# Mutating a nanobody against a sigma-70 ECF-like domain

The target is an RNA polymerase sigma-70 ECF-like HTH domain-containing protein from Phascolarctobacterium: MDDFKKRARDWLHNSTREEFYAVLHEAKVSPRQYVVCEKRFVDGLMNYQIGMEMNISDKTVERDVAAAYESVLRVLKSRIKRSPLGARLCVVRPKGLFFMR

The binder starts as this nanobody: QVQLVESGGGLAQAGGSLRLSCAASGRTISSYTMAWFRQPPGKEREFVAAGNPITGSTYYADSVKGRFTISRDNAKNTVYLQMNSLKPEDTAVYYCAASSHVKVRSEEYYDYWGQGTQVTVSS

A model of the two together, with the target as the first chain:
Amino acid sequence: MDDFKKRARDWLHNSTREEFYAVLHEAKVSPRQYVVCEKRFVDGLMNYQIGMEMNISDKTVERDVAAAYESVLRVLKSRIKRSPLGARLCVVRPKGLFFMR
Amino acid sequence: QVQLVESGGGLAQAGGSLRLSCAASGRTISSYTMAWFRQPPGKEREFVAAGNPITGSTYYADSVKGRFTISRDNAKNTVYLQMNSLKPEDTAVYYCAASSHVKVRSEEYYDYWGQGTQVTVSS
């Protein structure tokens, strides 16, 4: 996984819930990608569990997550260009800590 | 900065019901994931239920699915756990918790915790 995809993954895993949904909405992920991302990052399910719940293969789950990473990366890069505060939204945050700045 | 106070615990018979309440103060709960955890005697604290405030989705441990229901009343700044079909293995101290983090099941992502309320289920 390249460095940018790792940053998107780490950001998604450690985001606030509010920013998670804001970024997914701005990224315009597909409806299936949206559900996959919720199960993966909010509920914390593994790929095979997601595949079982959605009746799709593990590999389809992996492709949806990878496509979502690309879309999220585009949004995060766009936010950096628009504002210095956008760079702060790309920073991985410690568990449970509410980020206000 | 958020204070959480659980109530409604006590003694129940197997097959019975209890309703736990968690009153929040200091901040509104409308933007927090509110969750219940429990610590059975001699065991680690474990996830029970959570509610996503943005989507309204609810999450449950497999052991309580279909028996427990989490709900919230934003006007009263209170979250509830309706516990039906109680079993002796539901005996635990039940904790209310709050987080803004995306993940809902892992206790390490919860910033605010209540003191806990004891639930005891006898056969």

Numbering runs sequentially along each chain, without an antibody scheme. The site is a mostly helical patch that includes target residues H13 to E18, F20, Y21, V42 and D43. The nanobody's CDR1 and CDR2 meet target R17 and Y21, while CDR3 forms backbone hydrogen bonds with target S15, R17 and V42.

All structures and binding outcomes here are computed predictions, and none has been measured. Each trial mutates the nanobody and is compared with the baseline, the best design so far.

## Trial 1: H101→I, V102→A, V104→I

In CDR3, H101 rests on target N14, V102 on target S15, F20 and V42, and V104 on target V42. Computed binding goes down sharply, and the complex cannot be modelled reliably. Alanine may leave a hydrophobic gap at 102, though the other mutations could also be responsible.

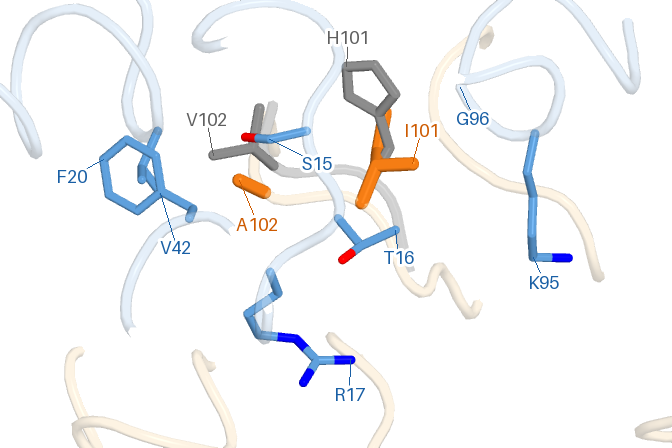
V102→A and H101→I near target S15, F20 and V42, with old side chains gray, new ones orange and target residues blue. Throughout, dashed lines are the polar contacts of just the one model drawn; the text follows the consensus of the predictions, so the two can differ.

## Trial 2: P53→F, S99→I, S100→H

All three original residues meet target R17, P53 by packing and the serines through backbone hydrogen bonds. The variant ranks far worse, with no dependable pose. Three larger side chains may crowd the arginine.

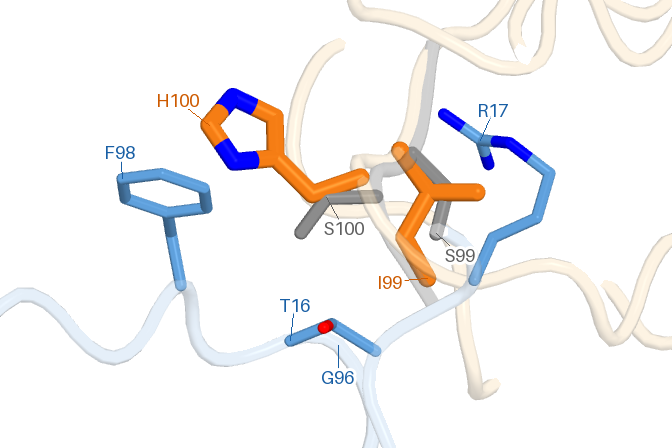
S100→H and S99→I, overlaid on the baseline pose, near target T16 and R17.

## Trial 3: H101→E, Y109→S

H101 lies against target N14, and Y109 against target K95. Predicted affinity decreases steeply and the binding mode becomes uncertain. Removing both rings might deprive CDR3 of support.

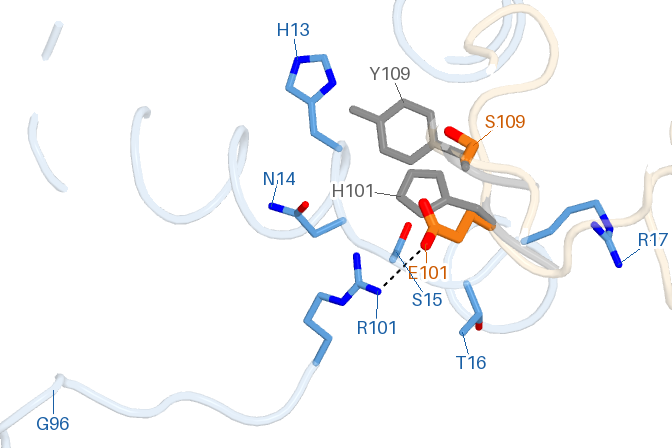
H101→E and Y109→S near target H13, N14 and S15.

## Trial 4: T55→V, H101→D, V104→Y

T55 touches target Y21, H101 touches target N14, and V104 both packs and pairs backbones with target V42. This combination ranks much worse and yields no trustworthy placement. Tyrosine may be too bulky for the valine's spot.

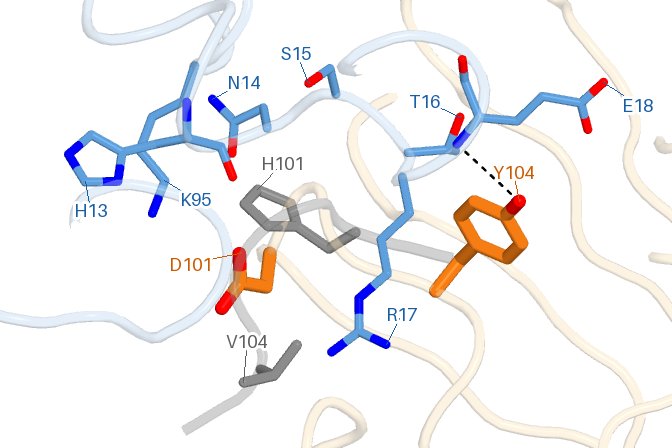
H101→D and V104→Y near target H13, N14 and S15.

## Trial 5: S100→Y, K103→F, Y109→Q

S100 pairs backbones with target R17, K103 hydrogen-bonds to target H13, and Y109 leans on target K95. Computed binding goes far down, leaving the pose unresolved. Phenylalanine cannot supply the lysine's hydrogen bond, which may be part of the cost.

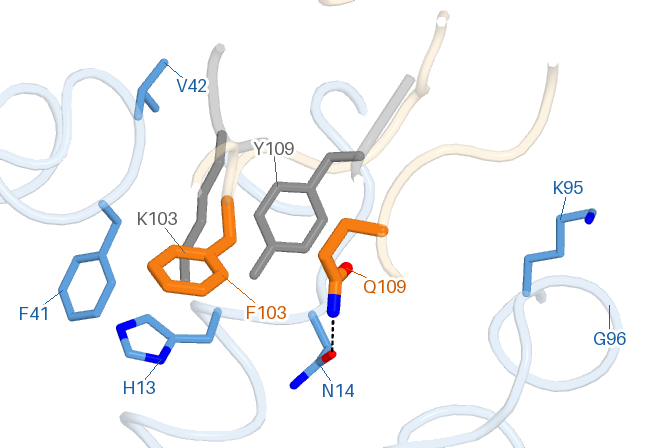
K103→F and Y109→Q near target H13, F41 and K95.

## Trial 6: Y32→S, P53→L, I54→T

Y32 grazes target R17, P53 packs against it, and I54 spans target R17, E18 and Y21. Predicted affinity decreases greatly, and no convincing complex emerges. Replacing the rigid proline could reshape CDR2.

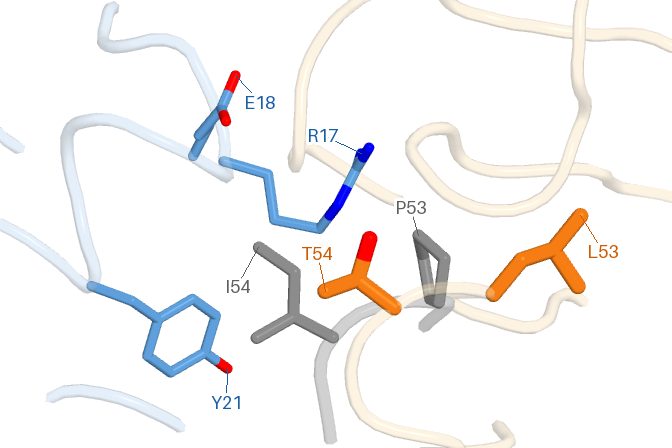
I54→T and P53→L, overlaid on the baseline pose, near target R17, E18 and Y21.

## Trial 7: K103→S

K103 lies along target H13 and hydrogen-bonds to it. With serine, the design ranks worse. S103 only brushes target F41 and V42; elsewhere, V102 gains target F41 and H101 loses target N14. Serine is probably too short to reach the histidine. The starting design remains the baseline.

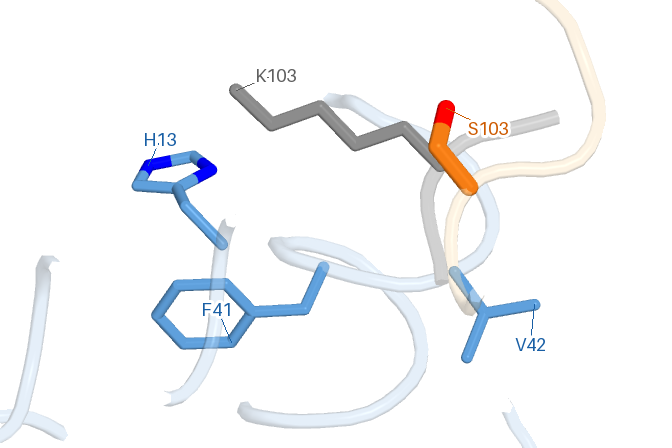
K103→S near target H13, F41 and V42.

## Trial 8: E108→K

E108, in CDR3, makes only glancing contact with target K95. Reversing its charge increases predicted affinity, and K108 joins the baseline. The lysine has no consistent partner on the target, and H101 loses its packing on target N14, so the contacts do not explain the gain.

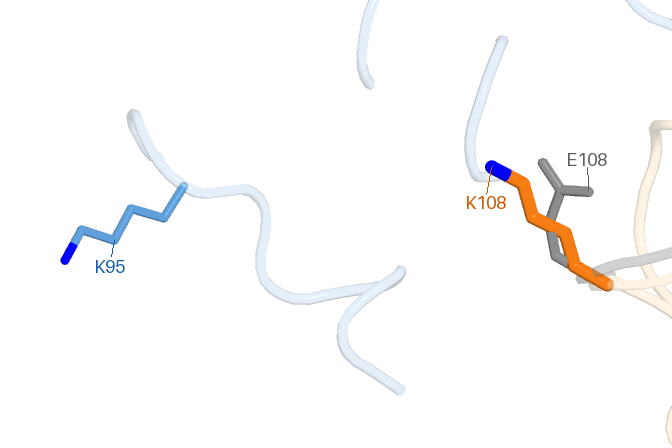
E108→K beside target K95.

## Trial 9: I54→N, S100→D

I54 covers target R17, E18 and Y21, while S100 holds the backbone of target R17. Computed binding goes up, and both mutations are kept.

N54 still packs against target R17 and Y21 and adds a hydrogen bond to the arginine. D100 preserves the backbone bond and forms a salt bridge with target R93. An amide and a carboxylate both suit arginine, so either could account for the gain.

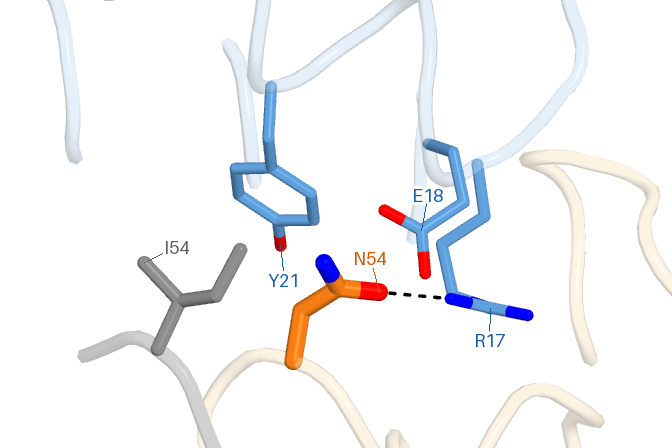
I54→N near target R17, E18 and Y21.

## Trial 10: T55→S, Y109→F

T55 sits against target Y21, and Y109 now just skims target N14. The pair ranks worse. S55 trades the tyrosine contact for a hydrogen bond to target E38, and F109 makes no lasting contact. An exposed hydrogen bond, competing with water, may not repay the lost packing.

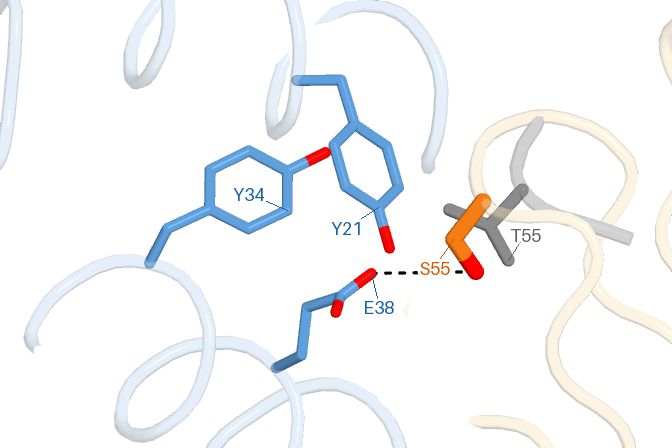
T55→S near target Y21, Y34 and E38.

## Trial 11: H101→S, Y112→T

H101 packs against target N14 again in this baseline's model, while Y112 has no regular target contact. Predicted affinity decreases markedly. S101 only grazes target S15, T16 and R17, and T112 stays out of the interface. Either lost ring might have helped shape CDR3.

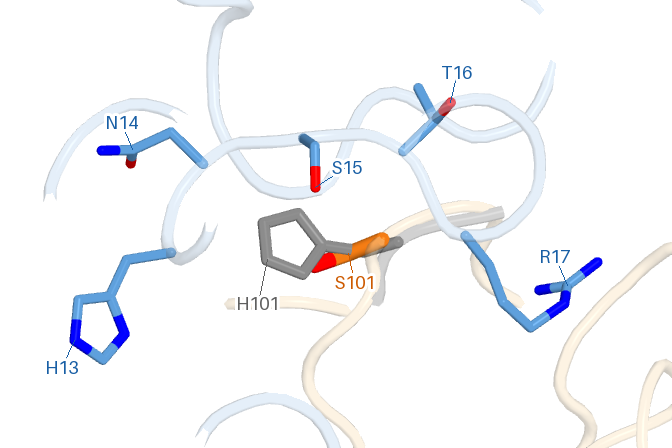
H101→S near target N14, S15, T16 and R17.

## Trial 12: S31→Y, N52→D, R105→G

The backbone of S31 bonds to target R17, N52 hydrogen-bonds to target Y21, and R105 forms a salt bridge with target D43. Computed binding goes down heavily, and the pose is unreliable. Glycine removes the charge pair and may also loosen the loop.

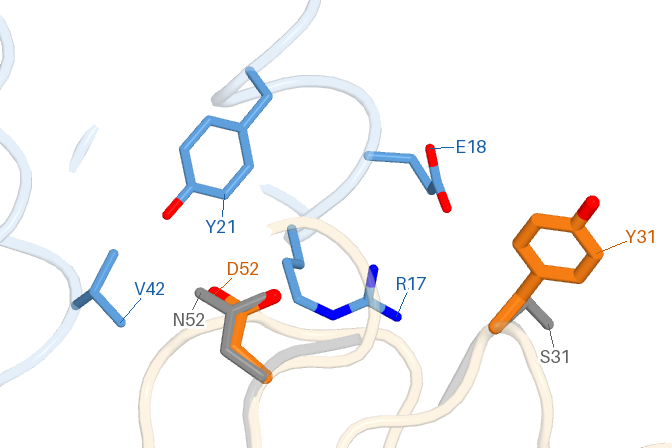
N52→D and S31→Y, overlaid on the baseline pose, near target R17 and Y21.

## Trial 13: S99→T, Y109→F, D111→S

These CDR3 residues lie at the margin, with S99 lightly touching target R17, Y109 target N14, and D111 target L97. The variant ranks better and becomes the baseline.

T99 still brushes target R17, S111 brushes target F98, and F109 has no persistent partner. Such faint contacts leave the gain unexplained. Y109→F is evidently tolerable here, which makes T55→S the likelier cause of the drop in trial 10.

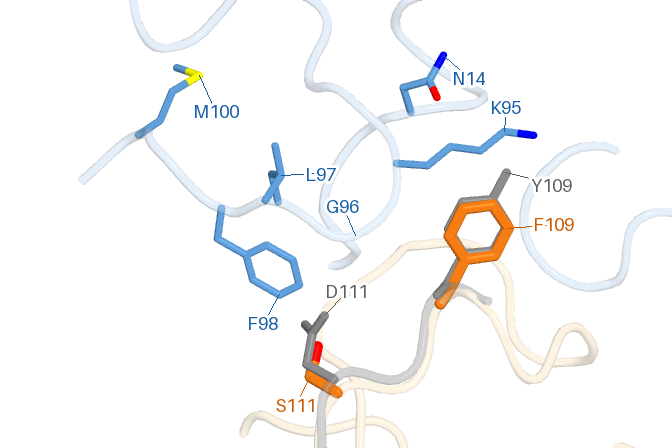
D111→S and Y109→F near target N14, L97 and F98.

## Trial 14: Y32→P, P53→S, R105→F

Y32 and P53 flank target R17, and R105 pairs with target D43. Predicted affinity decreases sharply, with no credible pose. Phenylalanine cannot replace the salt bridge, and adding one proline while removing another may distort CDR1 and CDR2.

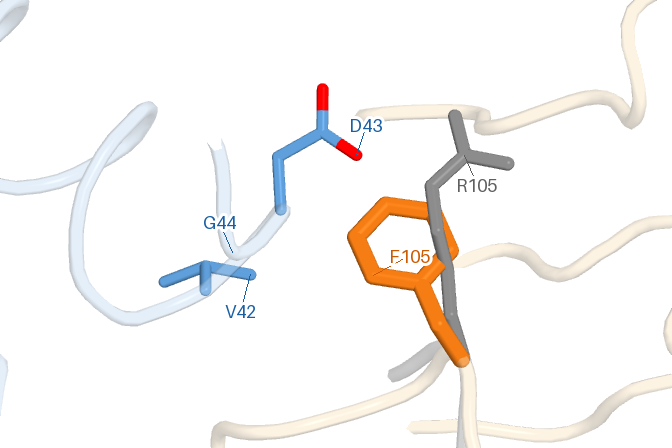
R105→F, overlaid on the baseline pose, near target V42 and D43.

## Trial 15: S31→Y, T55→N, K108→W

S31 bonds through its backbone to target R17, T55 contacts target Y21, and K108 now sits near the like charge of target K95. Computed binding goes down.

Y31 keeps the backbone bond, and W108 finds no stable contact. Like serine before it, N55 exchanges target Y21 for a hydrogen bond to target E38, again suggesting a poor trade.

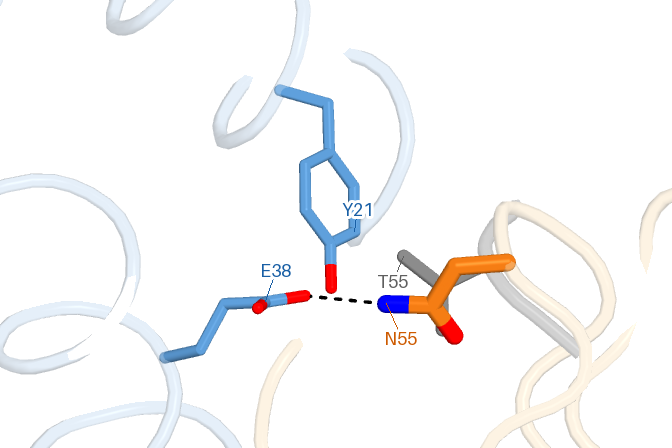
T55→N near target Y21 and E38.

## Trial 16: T55→L, D100→P, F109→H

T55 rests on target Y21, D100 pairs backbones with target R17, and F109 is off the interface. The result ranks far worse.

L55 packs against target Y21 and Y34, P100 retains the backbone bond, and H109 stays uninvolved, but N54 loses its packing on target R17. Leucine might displace its neighbour, or proline might strain CDR3 while removing a useful charge.

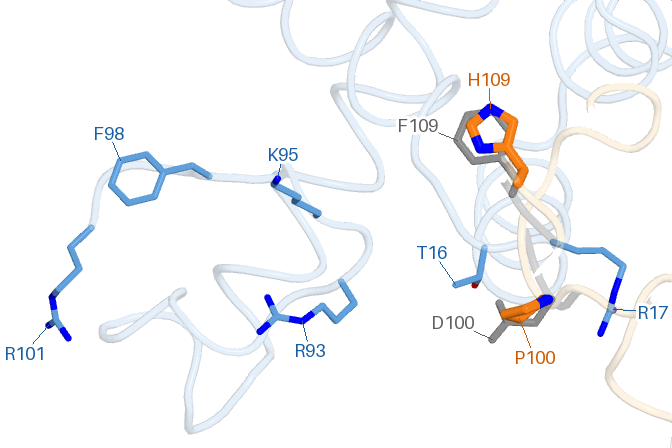
D100→P and F109→H near target R17, R93 and K95.

## Trial 17: S31→D, N52→L, D100→S

S31 and D100 both use their backbones to hold target R17, while N52 hydrogen-bonds to target Y21. Predicted affinity decreases.

D31 and S100 keep the backbone bonds. L52 packs against target R17, Y21 and V42, but N54 loses its hydrogen bond and its packing on target R17 and Y21. Leucine may be pushing N54 aside, although losing the charge at 100 could also matter.

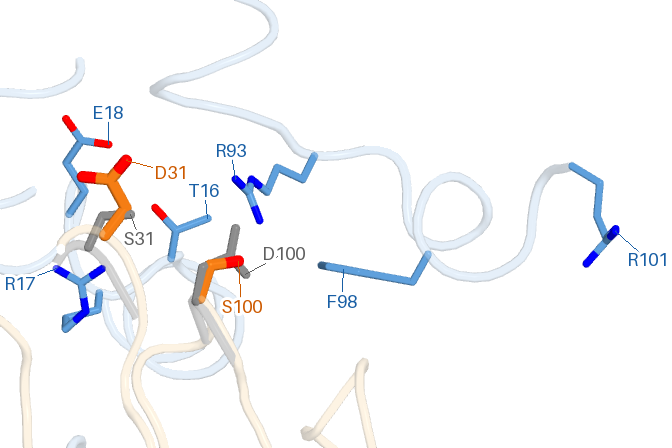
D100→S and S31→D near target R17, E18 and R93.

## The resulting design

The best design comes from trial 13 and carries I54→N, S99→T, S100→D, E108→K, Y109→F and D111→S. It ranks far better than the start, and its interface is predicted with confidence.

Its sequence is: QVQLVESGGGLAQAGGSLRLSCAASGRTISSYTMAWFRQPPGKEREFVAAGNPNTGSTYYADSVKGRFTISRDNAKNTVYLQMNSLKPEDTAVYYCAATDHVKVRSEKFYSYWGQGTQVTVSS

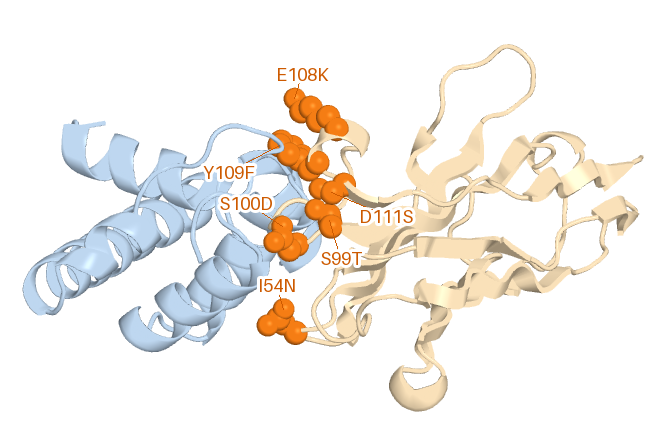
The final complex, with the target pale blue, the binder pale orange and the mutated side chains as orange spheres.

## What this target wants

The predictions favor surrounding target R17 with hydrogen bonds, from the nanobody's T33, N54 and the backbones of S31 and D100, with P53 packed alongside. Aspartate at 100 accompanies a gain, though its salt bridge to target R93 is absent from the final model. At target Y21, the favored partners are compact: N52 for a hydrogen bond, and N54 and T55 for packing.

In CDR3, the models favor small hydrophobic residues at 102 and 104. V102 fits against target F20, F41 and V42, and the two valines pair backbones with target S15 and V42. Long, basic side chains suit the neighbouring positions, with K103 reaching target H13 and R105 pairing with target D43. Y59 in CDR2 adds packing on target V42 and D43.

The predictions argue against shortening K103 and, less firmly, against replacing P53, H101 or R105, or swapping T55's packing for a bond to target E38. Those last cautions rest on combined mutations, so individual blame is uncertain. The edge of CDR3, around 108, 109 and 111, appears more open to change, with lysine favored over glutamate at 108 for reasons the contacts do not reveal.